# Side-chain changes in a minibinder against a SleB domain-containing cell wall hydrolase

The target is a cell wall hydrolase SleB domain-containing protein from Rhodospirillaceae bacterium TMED8, with the sequence: MRVLLLLLLLFPATALAEYDTDLMCLAQNIYHEARSQALAEKIAISHVVLNRVKHKNYPDTVCGVIYQAKRVEDRVIRNKCQFSWYCDGKLDDATDRKAWTESINAAAVSSIINFDITEGATHYHANYVDPSWASKLKFTVAIGRHRFYK

The starting design is a 91-residue helical minibinder: SENELLALAYLGYIFVRKEFGLPPDSSAEEAQEVAAEETKKAIKILLKSKSERKRKIAEEFKKILKSDDPEEKMKFILEHADILEEALIMQ

The site centers on the target's leucine-rich N-terminal helix, Arg2 to Leu10. It continues through a loop at Phe11 to helical surfaces bearing Tyr19, Asp20 and, further along the chain, Arg97 to Ile112. All structures and outcomes here are computed, so they predict binding without measuring it.

Each step mutates the current lead and is compared with it. Residues named in headings belong to the binder.

## Step 1: isoleucine in place of Ala7, tyrosine in place of Ala9

In the binder's first helix, Ala7 rests against target Ile112, and Ala9 against target Leu10 and Phe11. The pair of mutations is strongly disfavored by the calculation, and no reliable pose emerges. Two much larger side chains may crowd this face, though either could be responsible.

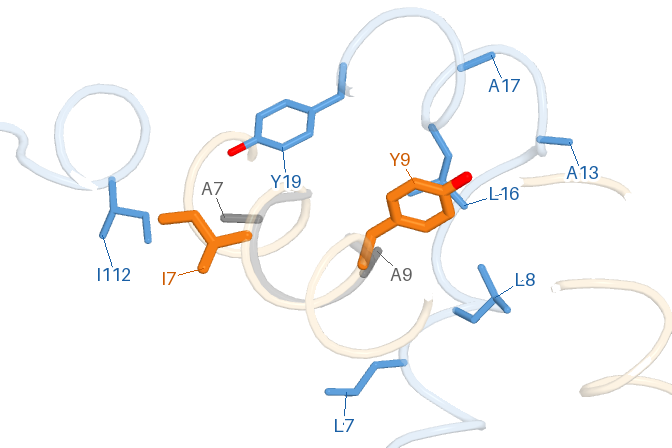
Isoleucine in place of Ala7 and tyrosine in place of Ala9, overlaid on the earlier pose near target Tyr19 and Ile112, with old side chains gray, new ones orange and target residues blue. Only one of the repeated predictions is pictured each time, with dashes for its possible hydrogen bonds; some don't hold up in repeat predictions, and the text doesn't count them.

## Step 2: valine in place of Leu6, tyrosine in place of Leu8 and Ala28

Binder Leu6 contacts target Phe11, Ala15 and Tyr19, binder Leu8 grazes target Leu7, and binder Ala28 meets target Ala13 and Leu16. The calculation disfavors this variant heavily. Val6 touches target Phe11 and Leu16, Tyr8 reaches target Arg97, and Tyr28 hydrogen-bonds to the backbone of target Leu8. These contacts do not explain the decline.

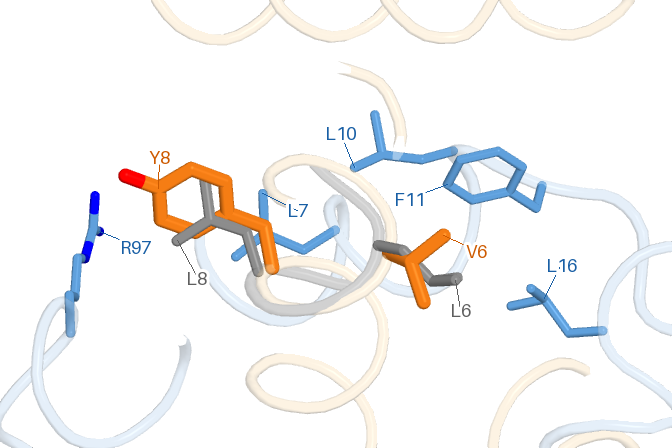
Valine in place of Leu6 and tyrosine in place of Leu8 near target Leu7, Phe11 and Arg97, with the old binder overlaid on the new pose.

## Step 3: proline in place of Leu6, alanine in place of Gly12

Binder Leu6 covers target Phe11, Ala15 and Tyr19, while Gly12 only skims target Leu4, Leu7 and Leu8. The result is strongly disfavored, with no dependable pose. Proline lacks the amide hydrogen needed for helical bonding and probably disturbs the first helix.

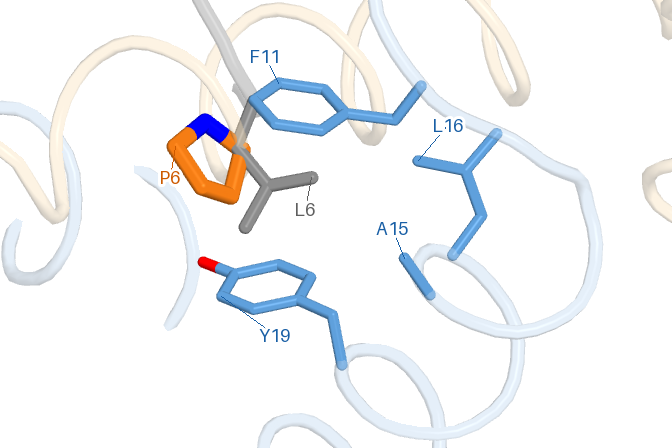
Proline in place of Leu6, beside target Phe11, Ala15 and Tyr19.

## Step 4: isoleucine in place of Ala9, alanine in place of Gly12

Binder Ala9 touches target Leu10 and Phe11, and Gly12 lies loosely over the target's leucines. This pair is favored by the calculation and becomes the current lead.

Ile9 spans target Phe11, Leu16 and Tyr19, while Ala12 settles against target Leu7 and Leu8. Binder Tyr10 also gains target Ala108 and Ser111. Modest additions of nonpolar volume plausibly fill gaps, and alanine suits a helix better than glycine, but the two contributions cannot be separated.

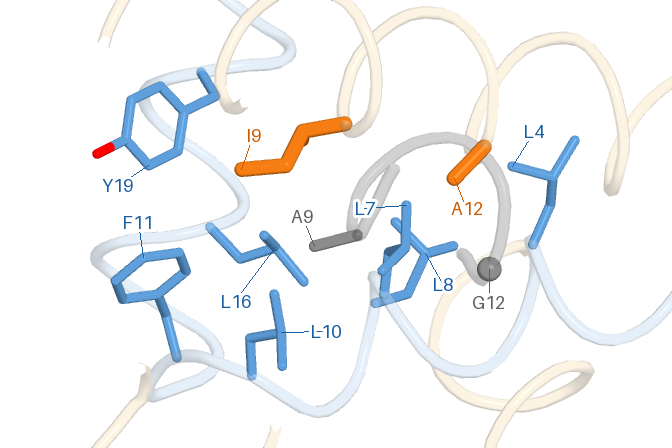
Isoleucine in place of Ala9 and alanine in place of Gly12, among target Leu7, Leu8, Phe11, Leu16 and Tyr19.

## Step 5: tyrosine in place of Phe15, leucine in place of Thr39 and Glu85

Binder Phe15 contacts target Met1, Arg2 and Leu4, and Thr39 contacts target Leu6 and Leu9. Binder Glu85 hydrogen-bonds to the backbone of target Arg2 and Val3. The calculation ranks the variant far below the current lead.

Tyr15 keeps the same partners, Leu39 retains only target Leu9, and Leu85 touches target Val3 and Leu6 without hydrogen bonds. Amides at the start of a helix need acceptors, so losing the carboxylate is a plausible cost.

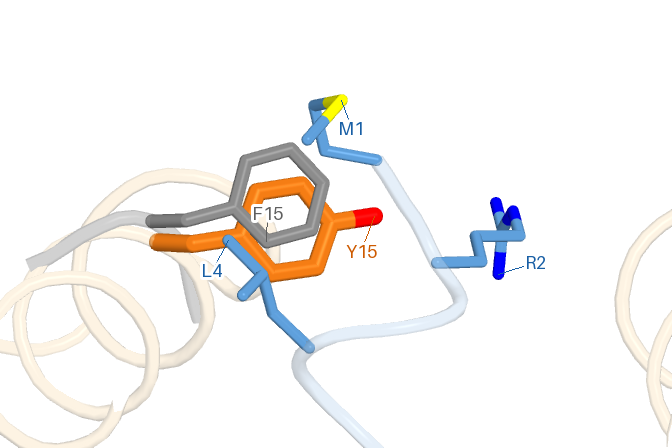
Tyrosine in place of Phe15, beside target Met1, Arg2 and Leu4.

## Step 6: proline in place of Ala28, valine in place of Ala81

Ala28, in the binder's second helix, now sits against target Ala17 and Asp20. Ala81, in the fourth, brushes target Val3. Together the mutations are sharply disfavored and yield no credible pose, leaving no contacts to show why.

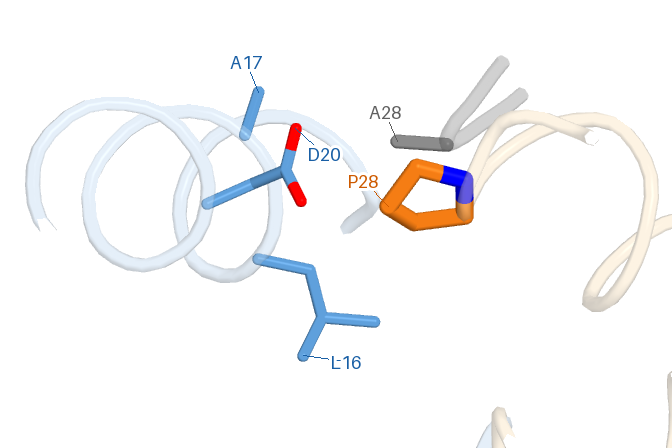
Proline in place of Ala28, near target Leu16, Ala17 and Asp20.

## Step 7: phenylalanine in place of Ile9, leucine in place of Asp25

Binder Ile9 lies among target Phe11, Leu16 and Tyr19. Asp25, in a binder loop, forms a salt bridge to target Arg97 and a hydrogen bond to target Trp100. The calculation strongly disfavors the change and finds no trustworthy pose. Leucine can make neither polar bond, and a ring at position 9 may fit poorly, as step 1 also suggests.

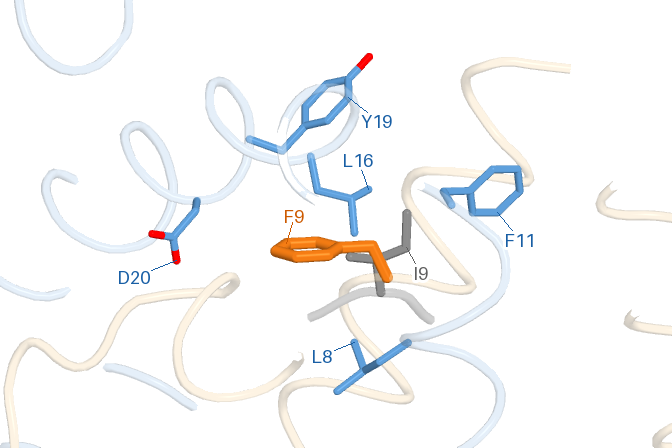
Phenylalanine in place of Ile9, near target Phe11, Leu16 and Tyr19.

## Step 8: valine in place of Tyr13 and Ala35, lysine in place of Glu19

Binder Tyr13 contacts target Leu8, Leu16 and Asp20, binder Glu19 pairs with target Arg2, and binder Ala35 meets target Leu5 and Leu8. This combination is heavily disfavored, and its placement is uncertain. Lysine would face a like charge, and two branched valines could weaken their helices.

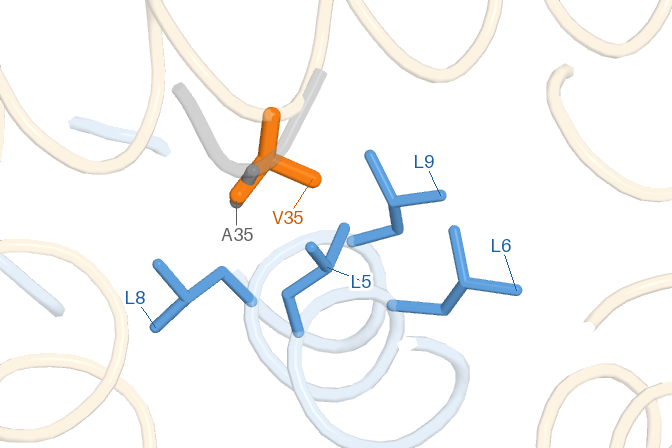
Valine in place of Ala35, near target Leu5, Leu8 and Leu9.

## Step 9: isoleucine in place of Phe61, leucine in place of Lys73

Phe61, in the binder's third helix, rests on target Leu6. Binder Lys73 hydrogen-bonds to the backbone of target Leu9 and Leu10. The variant is disfavored by a wide margin and has no reliable pose. Lysine probably caps free carbonyls at the end of the target helix, which leucine cannot do, although losing the ring may also matter.

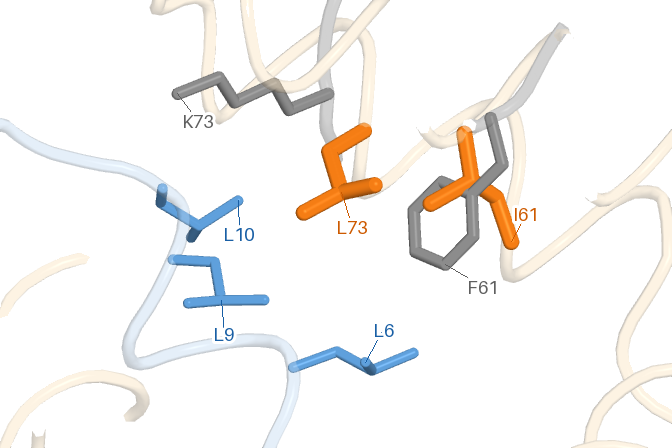
Isoleucine in place of Phe61 and leucine in place of Lys73, overlaid on the earlier pose by target Leu6, Leu9 and Leu10.

## Step 10: methionine in place of Leu5, glutamate in place of Ser26

Binder Leu5 touches target Phe11, and Ser26, in the loop, grazes target Asp20. The calculation disfavors the pair strongly, giving no convincing pose. Glutamate could repel target Asp20, but the cause remains unresolved.

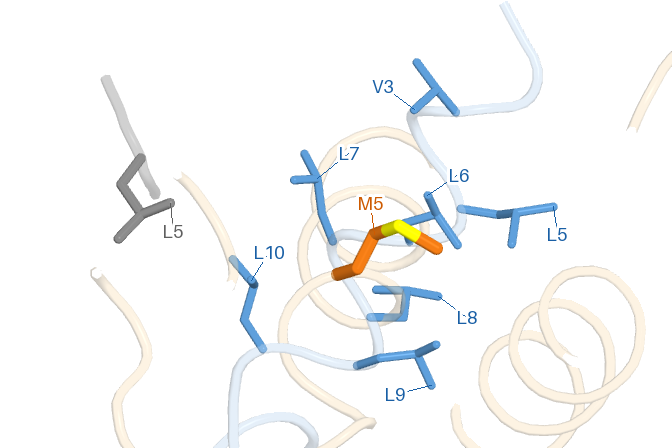
Methionine in place of Leu5, overlaid on the earlier pose alongside target Leu5 to Leu10.

## Step 11: methionine in place of Tyr10, valine in place of Ile14

Binder Tyr10 contacts target Tyr19, Leu23, Ala108 and Ser111, while Ile14 contacts target Ile104. Favored by the calculation, this variant becomes the current lead.

Met10 lies against target Asp22, Leu23 and Leu26, and Val14 makes only glancing contacts. The binder's loop gains ground, with Pro24 reaching target Thr101 and Asp25 reaching target Met24. The smaller side chains may let it settle closer.

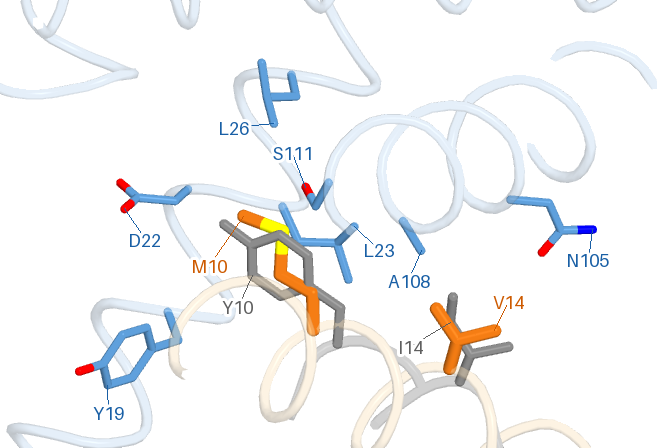
Methionine in place of Tyr10 and valine in place of Ile14, near target Asp22, Leu23, Leu26 and Ala108.

## Step 12: lysine in place of Tyr13, valine in place of Glu19, tryptophan in place of Phe20

Binder Tyr13 contacts target Leu8 and Asp20 and hydrogen-bonds to the backbone of target Leu16. Binder Glu19 pairs with target Arg2, and Phe20 touches target Arg2 and Leu5. The calculation strongly disfavors the trio.

Lys13 gains a salt bridge to target Asp20 but leaves both leucines, Val19 has no stable partner, and Trp20 keeps the old contacts. The new ion pair apparently cannot offset the lost packing and the lost bridge to target Arg2.

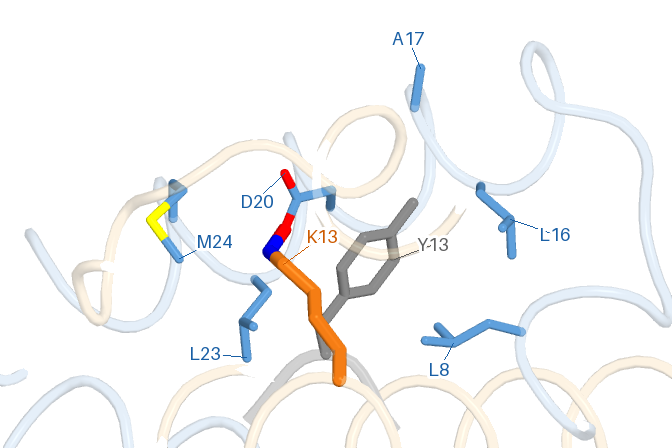
Lysine in place of Tyr13, near target Leu8, Leu16 and Asp20.

## Step 13: leucine in place of Tyr13, proline in place of Ala28

Binder Tyr13 bridges target Leu8, Leu16 and Asp20, and Ala28 meets target Ala17 and Asp20. The calculation is essentially indifferent, so the current lead stays.

Leu13 retains target Leu8 and Asp20, and Pro28 adds target Leu16. Tyrosine's hydrogen bond thus seems dispensable. Proline is tolerated here, perhaps because it lies near the beginning of its helix.

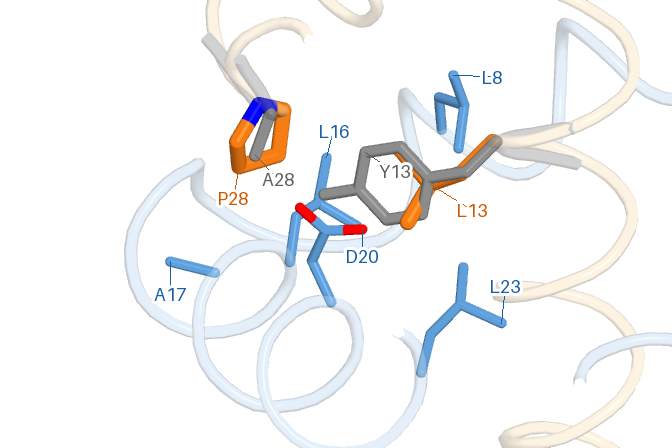
Leucine in place of Tyr13 and proline in place of Ala28, by target Leu8, Leu16, Ala17 and Asp20.

## Step 14: tyrosine in place of Met10, leucine in place of Met74

Binder Met10 contacts target Asp22, Leu23 and Leu26, and Met74 covers target Leu7 and Leu10. The pair is disfavored by the calculation. Tyr10 recovers its former partners, whereas Leu74 keeps only target Leu10. The shorter reach of leucine may account for the decline.

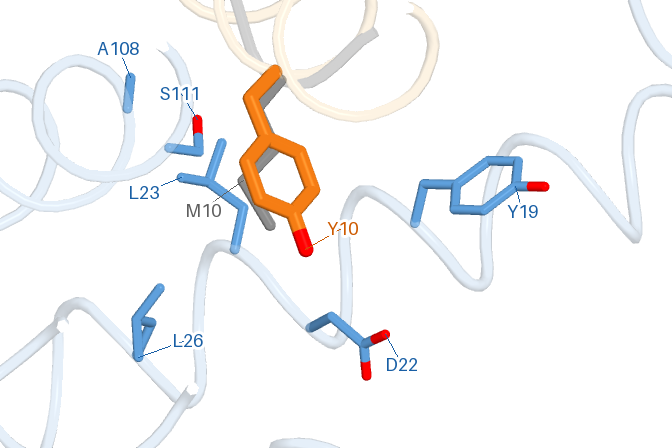
Tyrosine in place of Met10, among target Tyr19, Leu23, Ala108 and Ser111.

## Step 15: tyrosine in place of Met10, isoleucine in place of Lys18

Binder Met10 lies by target Asp22, Leu23 and Leu26, while Lys18 has no persistent target partner. This variant is strongly disfavored and cannot be placed reliably. Since Tyr10 has appeared in well-defined complexes, suspicion falls on Ile18, possibly through an effect on the binder's own fold.

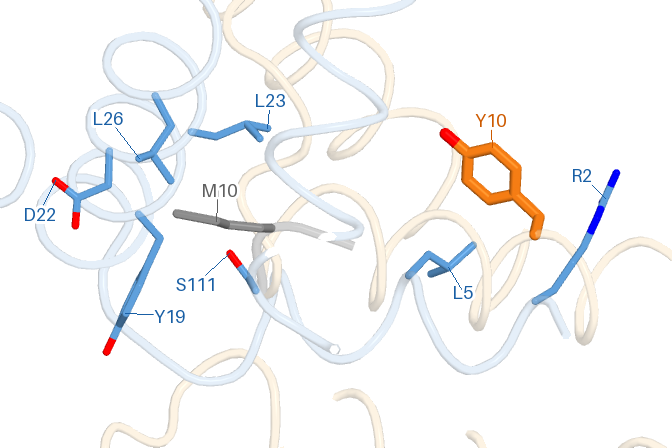
Tyrosine in place of Met10, overlaid on the earlier pose near target Tyr19, Leu23 and Ser111.

## Step 16: tyrosine in place of Met10, leucine in place of Tyr13, valine in place of Ala81

Binder Met10 contacts target Asp22, Leu23 and Leu26, Tyr13 contacts target Leu8, Leu16 and Asp20, and Ala81 skims target Val3. The calculation favors this combination, and all three mutations enter the current lead.

Tyr10 regains target Tyr19, Ala108 and Ser111, Leu13 keeps all three partners, and Val81 sits firmly against target Val3. Closer nonpolar packing is a likely reason, though no mutation is isolated. Both mutations from step 6 have now been tolerated apart, so their effects evidently depend on context.

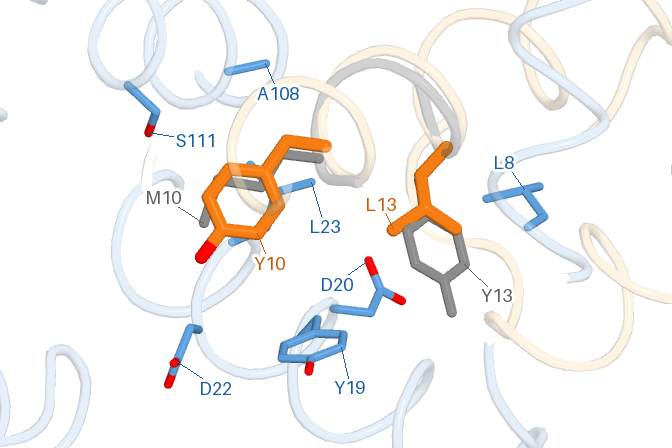
Tyrosine in place of Met10 and leucine in place of Tyr13, near target Leu8, Tyr19, Asp20 and Leu23.

## Step 17: alanine in place of Ile9, glycine in place of Ala12, tyrosine in place of Leu13

Binder Ile9 touches target Phe11 and Tyr19, Ala12 touches target Leu4, Leu7 and Leu8, and Leu13 touches target Leu8, Leu16 and Asp20. Restoring the starting residues is heavily disfavored.

Ala9 exchanges target Tyr19 for Leu10, Gly12 barely reaches its neighbors, and Tyr13 retains only target Leu8. Binder Tyr10 loses target Ala108 and Ser111. This largely reverses step 4, suggesting that these positions jointly seat the first helix.

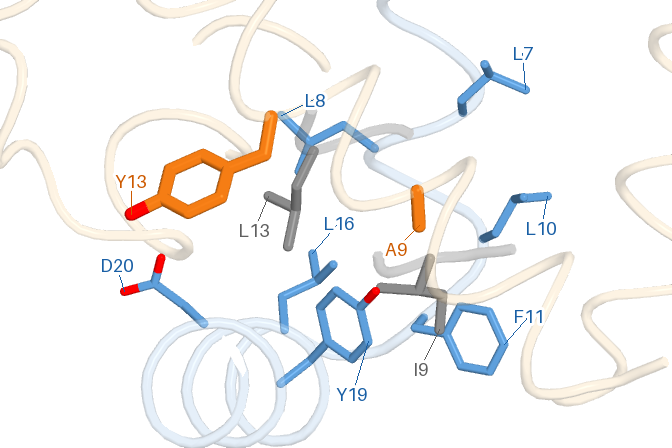
Alanine in place of Ile9 and tyrosine in place of Leu13, near target Leu8, Phe11, Leu16 and Tyr19.

## Step 18: isoleucine in place of Phe15 and Leu88, glutamate in place of Asp25

Binder Phe15 contacts target Arg2 and Leu4, and Asp25 bonds to target Arg97 and Trp100. Binder Leu88 covers target Arg2, Val3, Leu5 and Leu6, with a backbone hydrogen bond to that arginine. The calculation disfavors the variant.

Ile15 makes only slight contact, Glu25 keeps the salt bridge but loses target Trp100, and Ile88 keeps its packing without the hydrogen bond. Similar chemistry in a different shape seems to cost a little at each position.

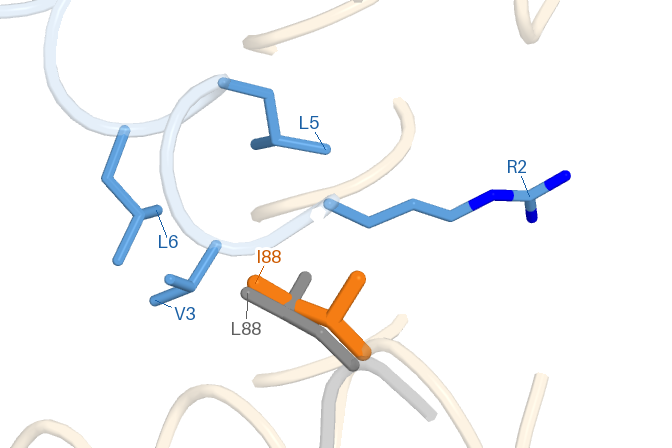
Isoleucine in place of Leu88, beside target Arg2, Val3, Leu5 and Leu6.

## The final design and what the target asks of a binder

The best design is that of step 16: SENELLALIYLALVFVRKEFGLPPDSSAEEAQEVAAEETKKAIKILLKSKSERKRKIAEEFKKILKSDDPEEKMKFILEHVDILEEALIMQ

It differs from the start at Ile9, Ala12, Leu13, Val14 and Val81. The calculation favors it strongly over the starting design and models its interface with confidence.

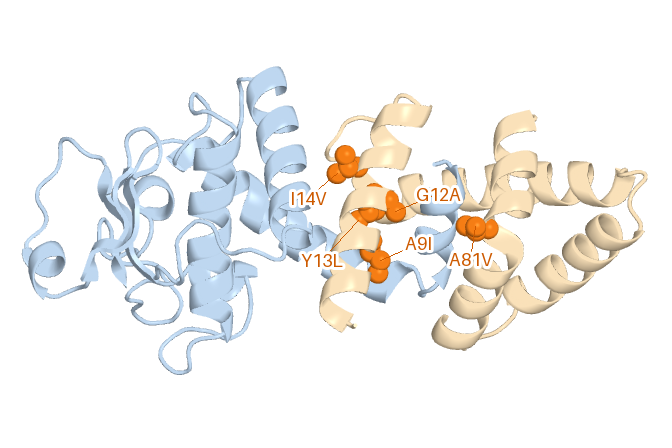
The final complex, with the target pale blue, the binder pale orange and side chains that differ from the start as orange spheres.

The predictions favor a nonpolar lining around the target's N-terminal helix, supplied by binder Ala12, Phe15, Val16, Ala35, Phe61, Met74, Val81 and Leu88. Medium aliphatic side chains suit binder positions 9 and 13, facing target Phe11 and Tyr19, and target Leu8 and Leu16, respectively. Binder position 10 accepts tyrosine or methionine against target Leu23, alongside valine at position 14.

Around this core, the favored designs keep their polar anchors. Binder Glu85 and Lys73 bond to the backbone at opposite ends of the target helix, Glu19 pairs with target Arg2, and Asp25 engages target Arg97 and Trp100.

The predictions argue against making those anchors hydrophobic, reversing the charge at binder position 19, or placing an aromatic ring at 9, proline at 6 or glycine at 12. Because every step combines mutations, each of these preferences remains an inference.